# Reading a minibinder interface, edit by edit

The target, a YCII-related domain-containing protein from Cohnella (possibly one domain of it): MADFIVELPVLDASKAEKHLKAHIEFLDRLRESGVVLANGRFADGSGGLVIYRGESRESVQELVERDPFVANGVRSYIIREWLAKWGAGPSAARDLSGH

The starting binder, 90 residues long: MERLSAATLAKARKVLRALERRARRLEENGKFSPPERRLLELLTEFVETGEPPDFADSKEISEMFDAFVELAKDVPDVSVYEVMLLLFAF

Predicted starting complex, target first:
């Protein structure tokens, strides 16, 4: 298992309305399963970022291409393997809500 | 360094003004709903502070998204879509 930074720059914002709920649901399911460790949007409006955990770049790319925003041309994607070091503490940053 | 670019901020302010005009029309007809009022409050705060809304969960995101879509229904400005992504698309 390895970690991947997936940037999702905006490609065609005019398509967002039709696919936004499906995109949110897609990422919700993957966060619940632990496949997505975190996701969010850049504050400058340039796009979003998703942290995937997967066995290979190819397996992550297959999942990324199923993202409704990617599949429907709302966002493009850039995948980079990330050799992450995570923060210390009994409740790491990913457990901020009490999860 | 600015958290939002001047161009992004200008787009968000333009969208806010358009949604406020729509909201006034809805209020005149008794159709301005509590979720739509809450959405305008969130968008106003976002424009003023540059801080993204802190939604509690996906249910709140979906509710505020539906309110945004209703208020933006007849707004012809393509910036609506860019602001939609900025507010809701994590």
């Amino acid at each position: 298992m390895a970690d991947f930074i997936v940037e999702l720059p905006v490609l065609d914002a005019s398509k967002a309305e039709k696919h936004l709920k499906a995109h949110i649901e897609f990422l919700d399911r993957l966060r619940e399963s632990g496949v997505v460790l975190a996701n969010g949007r850049f504050a400058d409006g340039s796009g979003g970022l998703v942290i995937y955990r997967g066995e290979s770049r190819e397996s992550v790319q297959e999942l990324v291409e199923r993202d409704p925003f990617v599949a429907n041309g709302v966002r493009s994607y850039i995948i980079r393997e990330w050799l992450a070091k995570w923060g210390a503490g009994p409740s790491a940053a990913r457990d901020l809500s009490g999860h | 360094m600015e958290r939002l670019s001047a161009a992004t901020l200008a787009k968000a302010r333009k969208v806010l003004r358009a949604l406020e005009r729509r909201a006034r029309r809805l209020e005149e007809n008794g159709k301005f709903s509590p979720p739509e009022r809450r959405l305008l409050e969130l968008l106003t705060e976002f424009v003023e502070t540059g801080e993204p809304p802190d939604f509690a969960d996906s249910k709140e995101i979906s509710e505020m998204f539906d309110a945004f879509v209703e208020l933006a229904k007849d707004v012809p400005d393509v910036s609506v879509y860019e602001v939609m992504l900025l507010l809701f698309a994590f």

The site combines a helical stretch of the target, from Ala13 to Arg31, with a strand carrying Gly40 and Arg41 and nearby residues such as Phe69 and Arg75. The binder meets it mainly with helix 3, helix 4 and a short C-terminal tail.

All structures and binding effects here come from a computer model, and none is measured. Each round edits the binder and is compared with the baseline, the best design so far.

## Round 1: F65Q + A89W

What happens when Phe65 in helix 3 turns polar and Ala89 in the tail turns bulky?

Prediction: The variant scores far below the baseline. In the starting design, Phe65 lies across the target's Glu17, Leu20 and Lys21, while Ala89 touches its Phe69 and makes a backbone hydrogen bond to its Arg75. The variant cannot be placed reliably. Lost nonpolar surface, crowding by tryptophan, or both could be responsible.

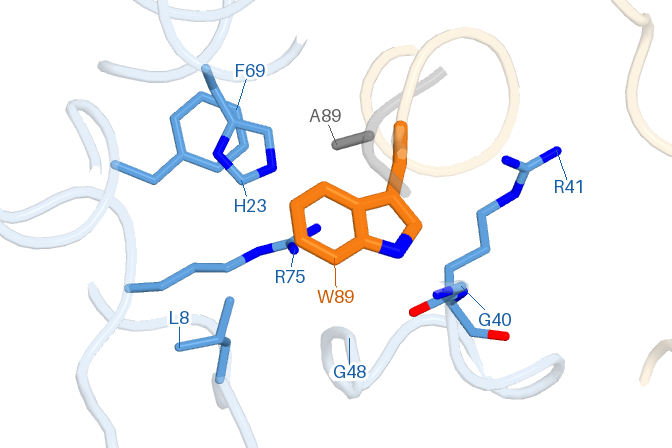
A89W near the target's His23, Arg41, Phe69 and Arg75, with the old side chain gray, the new one orange and target residues blue. Dashes in these pictures mark polar contacts in a single prediction; the text goes by what most predictions agree on, which may be fewer bonds.

## Round 2: S62Q + Y81H

How do a longer side chain at 62 and a smaller ring at 81 fare?

Prediction: The pair ranks lower. Ser62 only grazes the target's Lys21, whereas Tyr81, in helix 4, rests against its Ala13 and Ser14. Histidine may cover that patch less well, but the variant's position is uncertain and the two edits cannot be separated.

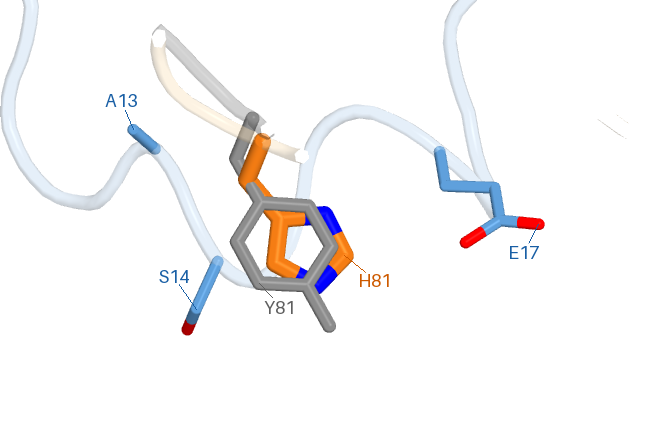
Y81H beside the target's Ala13, Ser14 and Glu17.

## Round 3: D66V + F90R

What follows from removing a negative charge in helix 3 and adding a positive one to the tail?

Prediction: The modelled interaction gets much weaker. Asp66 forms a salt bridge with the target's Lys21, which valine cannot do. Phe90 leans on the target's Gly40 and Arg41 and hydrogen-bonds through its backbone to His23. An arginine there might be repelled by Arg41, though no dependable structure emerges to show it.

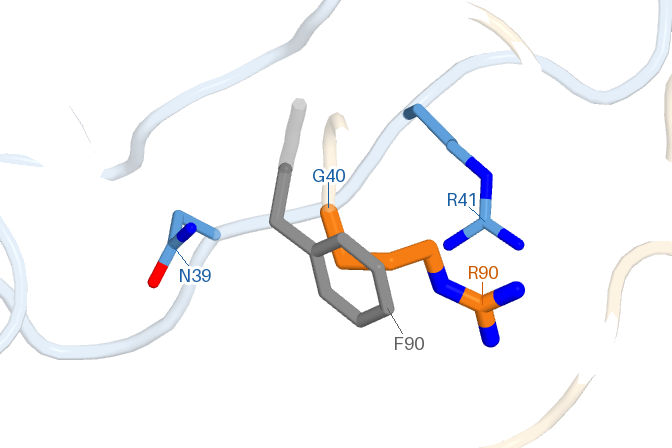
F90R laid onto the baseline's pose, near the target's Asn39, Gly40 and Arg41.

## Round 4: V69A

How much do two methyl groups in helix 3 matter?

Prediction: Removing them is computed to be highly unfavorable. Val69 sits against the target's Glu17, and with alanine the model no longer settles on a binding arrangement. This lone edit suggests that valine's bulk matters, either for covering the glutamate's carbon chain or for supporting the binder's own fold.

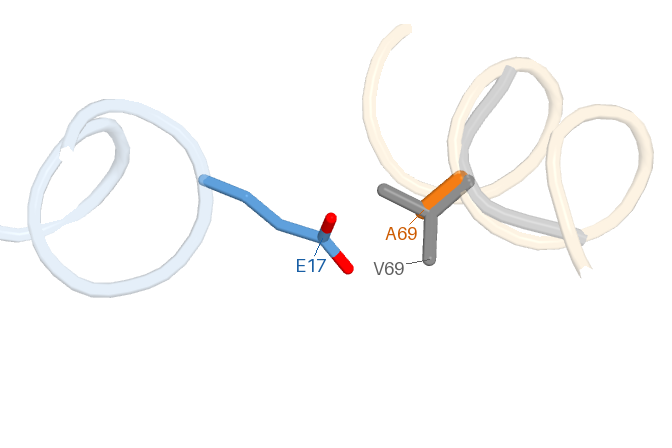
V69A laid onto the baseline's pose, next to the target's Glu17.

## Round 5: L4M + M84R

What about methionine near the N-terminus and arginine in helix 4?

Prediction: Together they rank far lower. Leu4 touches the target's Asp44, and Met84 its Glu17. Arginine might seem a natural partner for glutamate, but no trustworthy placement is found. Burying its charge near the target's Leu20 could be costly, although L4M may also contribute.

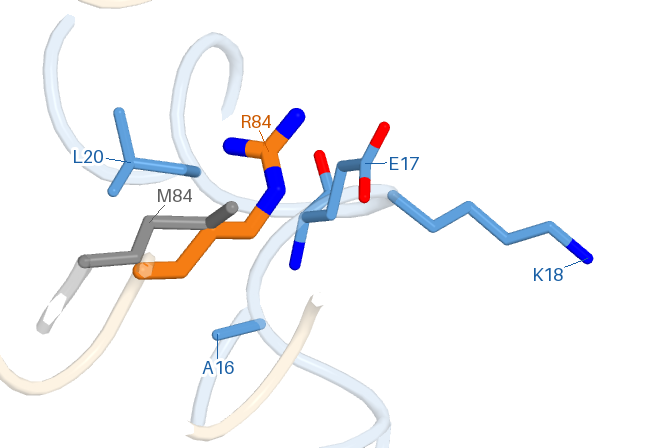
M84R laid onto the baseline's pose, among the target's Ala16, Glu17, Lys18 and Leu20.

## Round 6: F88I

What does exchanging one hydrophobic residue for another do in helix 4?

Prediction: This single edit scores far below the baseline. Phe88 presses against the target's Leu20, while the isoleucine variant has no well-defined docking position. The likely lesson concerns shape, since a short, branched side chain offers neither the reach nor the flat face of a ring.

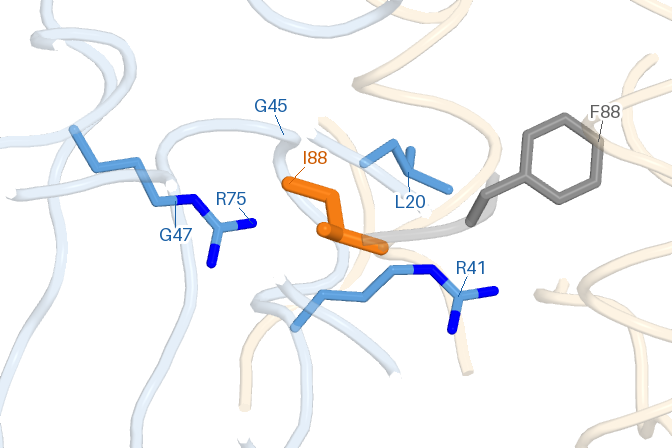
F88I laid onto the baseline's pose, with the target's Leu20, Arg41 and Arg75.

## Round 7: V78K

What comes of replacing Val78 in helix 4 with lysine?

Prediction: The modelled interaction gets much stronger. Neither valine nor lysine keeps a steady contact with the target, so contacts do not explain the gain. An effect on the binder's own conformation or overall charge is possible. V78K joins the baseline.

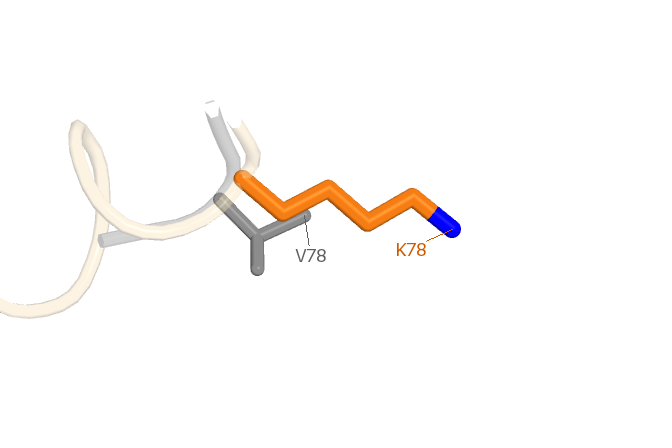
V78K, with no target residue close enough to be drawn.

## Round 8: S58A + Y81M

How does the new baseline respond to alanine at 58 and methionine at 81?

Prediction: The combination is computed to be very unfavorable. Alanine lacks the hydroxyl with which Ser58, in helix 3, can hydrogen-bond to the target's Asp28. Methionine lacks the ring that Tyr81 lays over the target's Ala13 and Ser14. Either loss could matter, and the resulting complex is too uncertain to interpret.

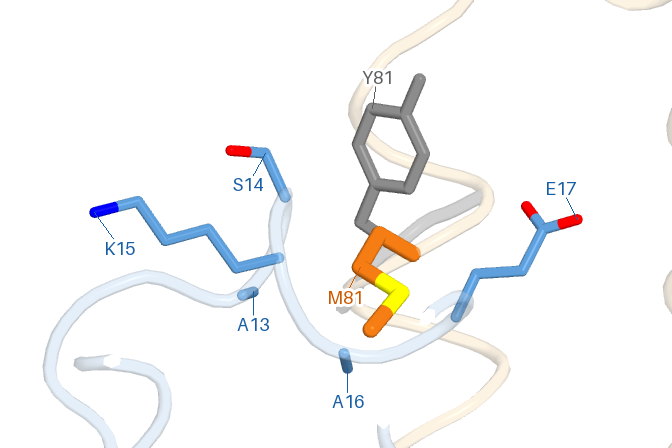
Y81M laid onto the baseline's pose, beside the target's Ala13 through Glu17.

## Round 9: M84F

What does an aromatic ring do at position 84?

Prediction: The design ranks lower. Met84 contacts only the target's Glu17, while phenylalanine also reaches its Ala16 and Leu20, so the added contacts do not account for the result. Perhaps the rigid ring fits less comfortably than a flexible chain.

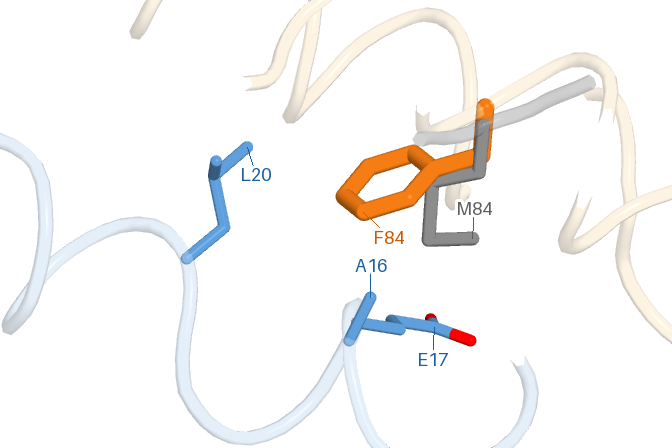
M84F with the target's Ala16, Glu17 and Leu20.

## Round 10: S62F + P76T

Where do phenylalanine in helix 3 and threonine in the following loop take the design?

Prediction: The pair scores above the baseline. Where Ser62 merely brushes the target's Lys21, Phe62 spreads over Lys21, Ile24 and Glu25. Isoleucine and the carbon chains of the two charged residues offer a plausible nonpolar seat. Position 76 has no lasting target contact before or after, but P76T could act indirectly. Both edits carry forward.

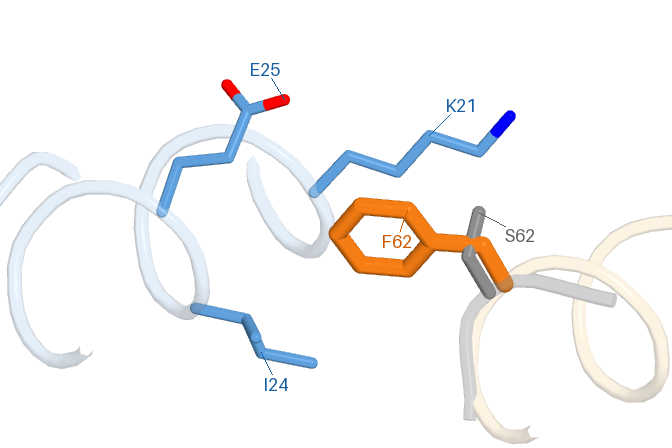
S62F with the target's Lys21, Ile24 and Glu25.

## Round 11: F62V + A89L

What if position 62 shrinks while position 89 grows?

Prediction: The modelled interaction weakens sharply. Val62 keeps the target's Lys21 but loses Ile24 and Glu25. Leu89 still touches the target's Phe69 and adds Leu20, yet the backbone hydrogen bond to Arg75 disappears. A bigger side chain may push the tail out of place, though either edit could cause the drop.

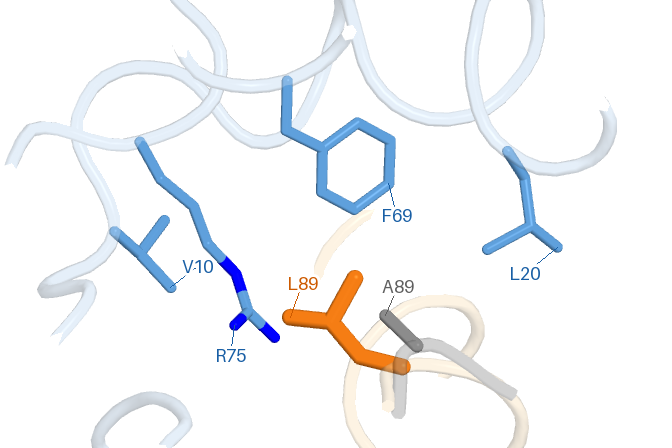
A89L among the target's Val10, Leu20, Phe69 and Arg75.

## Round 12: F62S + D66I

How does helix 3 fare with serine back at 62 and isoleucine at 66?

Prediction: The variant falls far below the baseline. The edits remove both the ring covering the target's Lys21, Ile24 and Glu25 and the charge paired with Lys21, and the model cannot position the binder with confidence. As in round 3, Asp66 is not changed alone, so its share is unknown.

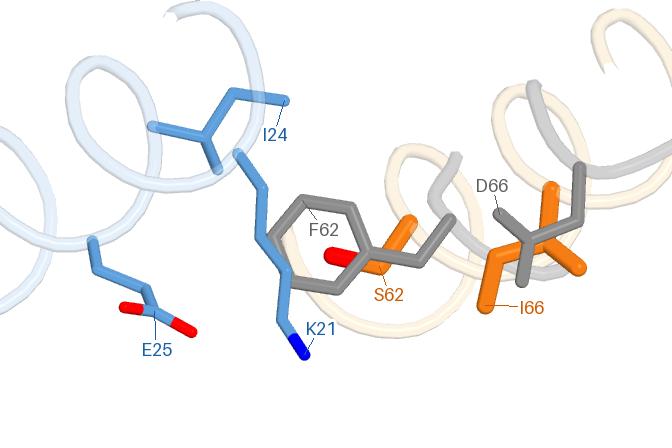
F62S + D66I near the target's Lys21, Ile24 and Glu25.

## Round 13: M84F + F90R

What happens when these two earlier edits meet?

Prediction: They are computed to be strongly unfavorable. Phe84 again touches the target's Ala16, Glu17 and Leu20. Arg90 retains the baseline's backbone hydrogen bonds to the target's His23 and Arg75, but trades contact with Arg41 for Ile24 and approaches the like-charged Arg31. The binder's Ala89 also loses its links to the target's Phe69 and Arg75. Repulsion may disturb the tail, adding to the cost that M84F shows alone.

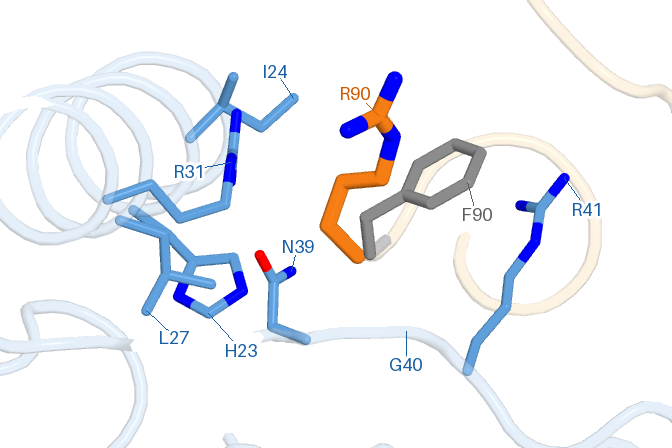
F90R with the target's His23, Ile24, Arg31 and Arg41.

## Round 14: F62Q + V69H

What do two polar replacements along helix 3 bring?

Prediction: The design ranks much lower. Of the three target residues under Phe62, glutamine keeps only Ile24. His69 preserves valine's contact with the target's Glu17 and adds a hydrogen bond to it, while the binder's Met84 and Phe90 pick up the target's Ala16 and Gly40, respectively. These gains apparently fail to repay the loss of nonpolar surface.

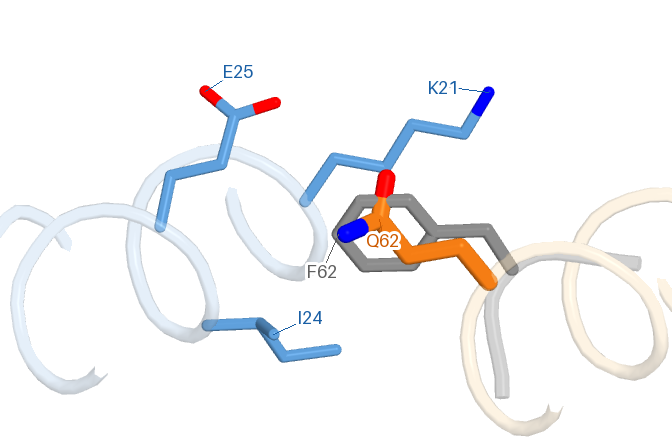
F62Q beside the target's Lys21, Ile24 and Glu25.

## Round 15: E82R + L85R

What is the effect of two arginines in helix 4?

Prediction: The modelled interaction becomes far weaker. Glu82 only skims the target's Ala13, and Arg82 has no steady partner. Leu85 nestles among the target's Val10, Ala13, Ala16 and Phe69, whereas Arg85 keeps just Ala13 and hydrogen-bonds to the Gly45 backbone. The binder's Ile61 and Tyr81 lose their contacts too, although its Leu86 gains the target's Asp44. A charge probably suits this hydrophobic pocket poorly.

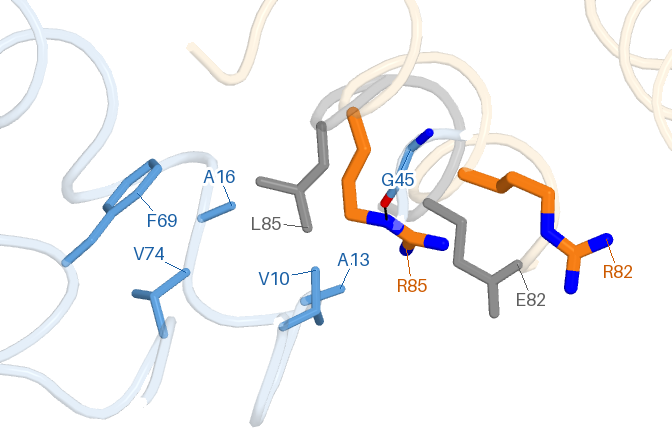
L85R + E82R around the target's Val10, Ala13, Ala16, Gly45 and Phe69.

## Round 16: Y81W + M84L

How do a larger ring at 81 and leucine at 84 compare with the baseline?

Prediction: The ranking is essentially unchanged. Trp81 keeps tyrosine's contacts with the target's Ala13 and Ser14 and adds Glu17, which Leu84 touches just as methionine does. The binder's Leu86 slips off the target's Gly45. Preserving each side chain's character seems to be tolerated, though opposing effects could cancel. The baseline stays.

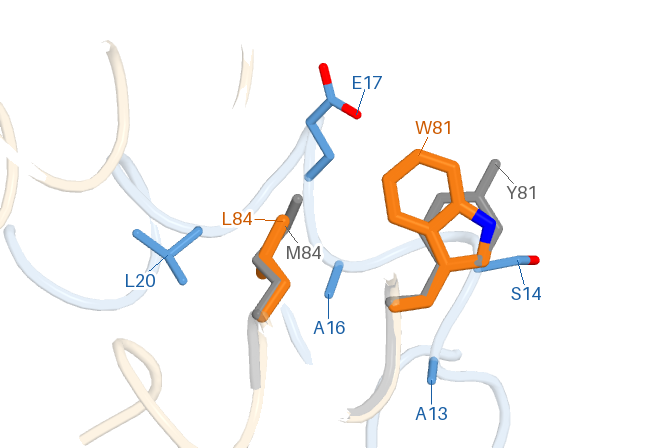
Y81W + M84L along the target's Ala13, Ser14, Ala16, Glu17 and Leu20.

## Round 17: F62Y + L85V

What results from adding a hydroxyl at 62 and shortening the side chain at 85?

Prediction: The pair scores far below the baseline. Tyr62 holds the target's Lys21 and Ile24 but not Glu25. Val85 reaches only the target's Ala13, giving up Val10, Ala16 and Phe69, while the binder's Phe90 gains the target's Gly40. An underfilled pocket at 85 is a likely cause, but neither edit is tested alone.

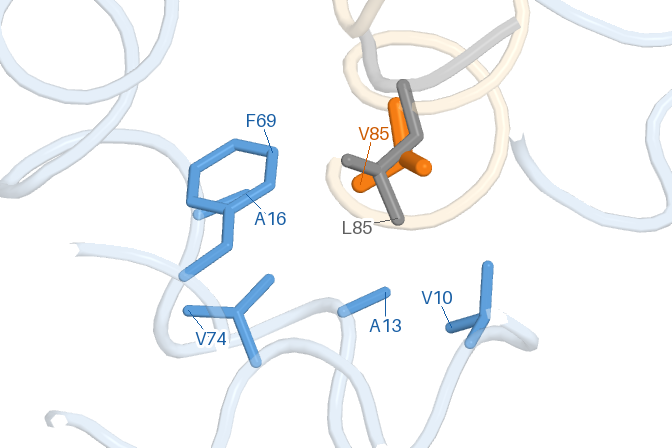
L85V with the target's Val10, Ala13, Ala16, Phe69 and Val74.

## Round 18: F62I + A89G

What do isoleucine in helix 3 and glycine in the tail produce?

Prediction: The combination is computed to be favorable. Ile62 gives up the target's Glu25 but retains Lys21 and Ile24. Gly89 loses alanine's contact with the target's Phe69 while keeping the backbone hydrogen bond to Arg75. Meanwhile, the binder's Leu85 gains the target's Val74, and its Phe90 gains Gly40. Glycine may let the tail settle closer, although the credit belongs to the pair. Both edits are kept.

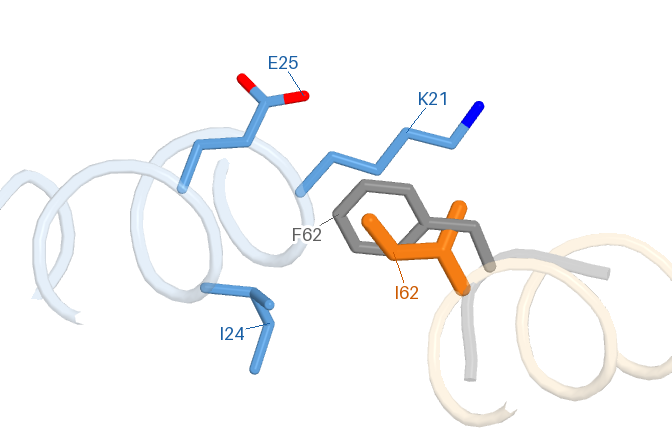
F62I beside the target's Lys21, Ile24 and Glu25.

## What this target wants from a binder

The best design overall carries S62I + P76T + V78K + A89G. It ranks far higher than the start, and its interface is predicted with confidence.

Its sequence: MERLSAATLAKARKVLRALERRARRLEENGKFSPPERRLLELLTEFVETGEPPDFADSKEIIEMFDAFVELAKDVTDKSVYEVMLLLFGF

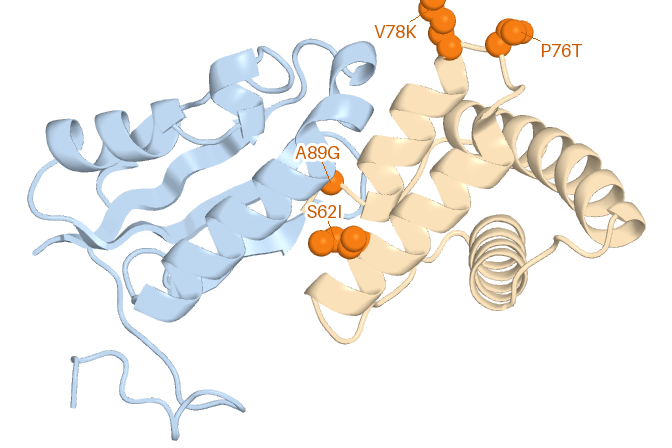
The whole final complex, with the target pale blue, the binder pale orange and the side chains that differ from the start as orange spheres.

Along the binder's helix 3, the predictions favor nonpolar cover for the target's helix: Ile61, Phe65, Val69 and isoleucine or phenylalanine at 62. They also favor keeping Ser58 and Asp66 as partners for the target's Asp28 and Lys21. Of these positions, only 69 is changed alone, and 61 is never edited.

In helix 4, they favor a large aromatic at 81, methionine or leucine at 84, leucine in the hydrophobic pocket at 85 and phenylalanine at 88. Lys78 brings a large predicted gain that contacts do not explain.

Toward the C-terminus, the favored designs preserve backbone hydrogen bonds from Leu86 and Leu87 to the target's Arg41, and from the tail to its His23 and Arg75. They have a very small residue at 89 and phenylalanine at 90.

The predictions argue against trimming Val69 or Phe88 and against phenylalanine at 84. With less certainty, because the edits come in pairs, they also disfavor arginine at 84, 85 or 90, valine at 85, glutamine at 62 or 65, and bulk at 89.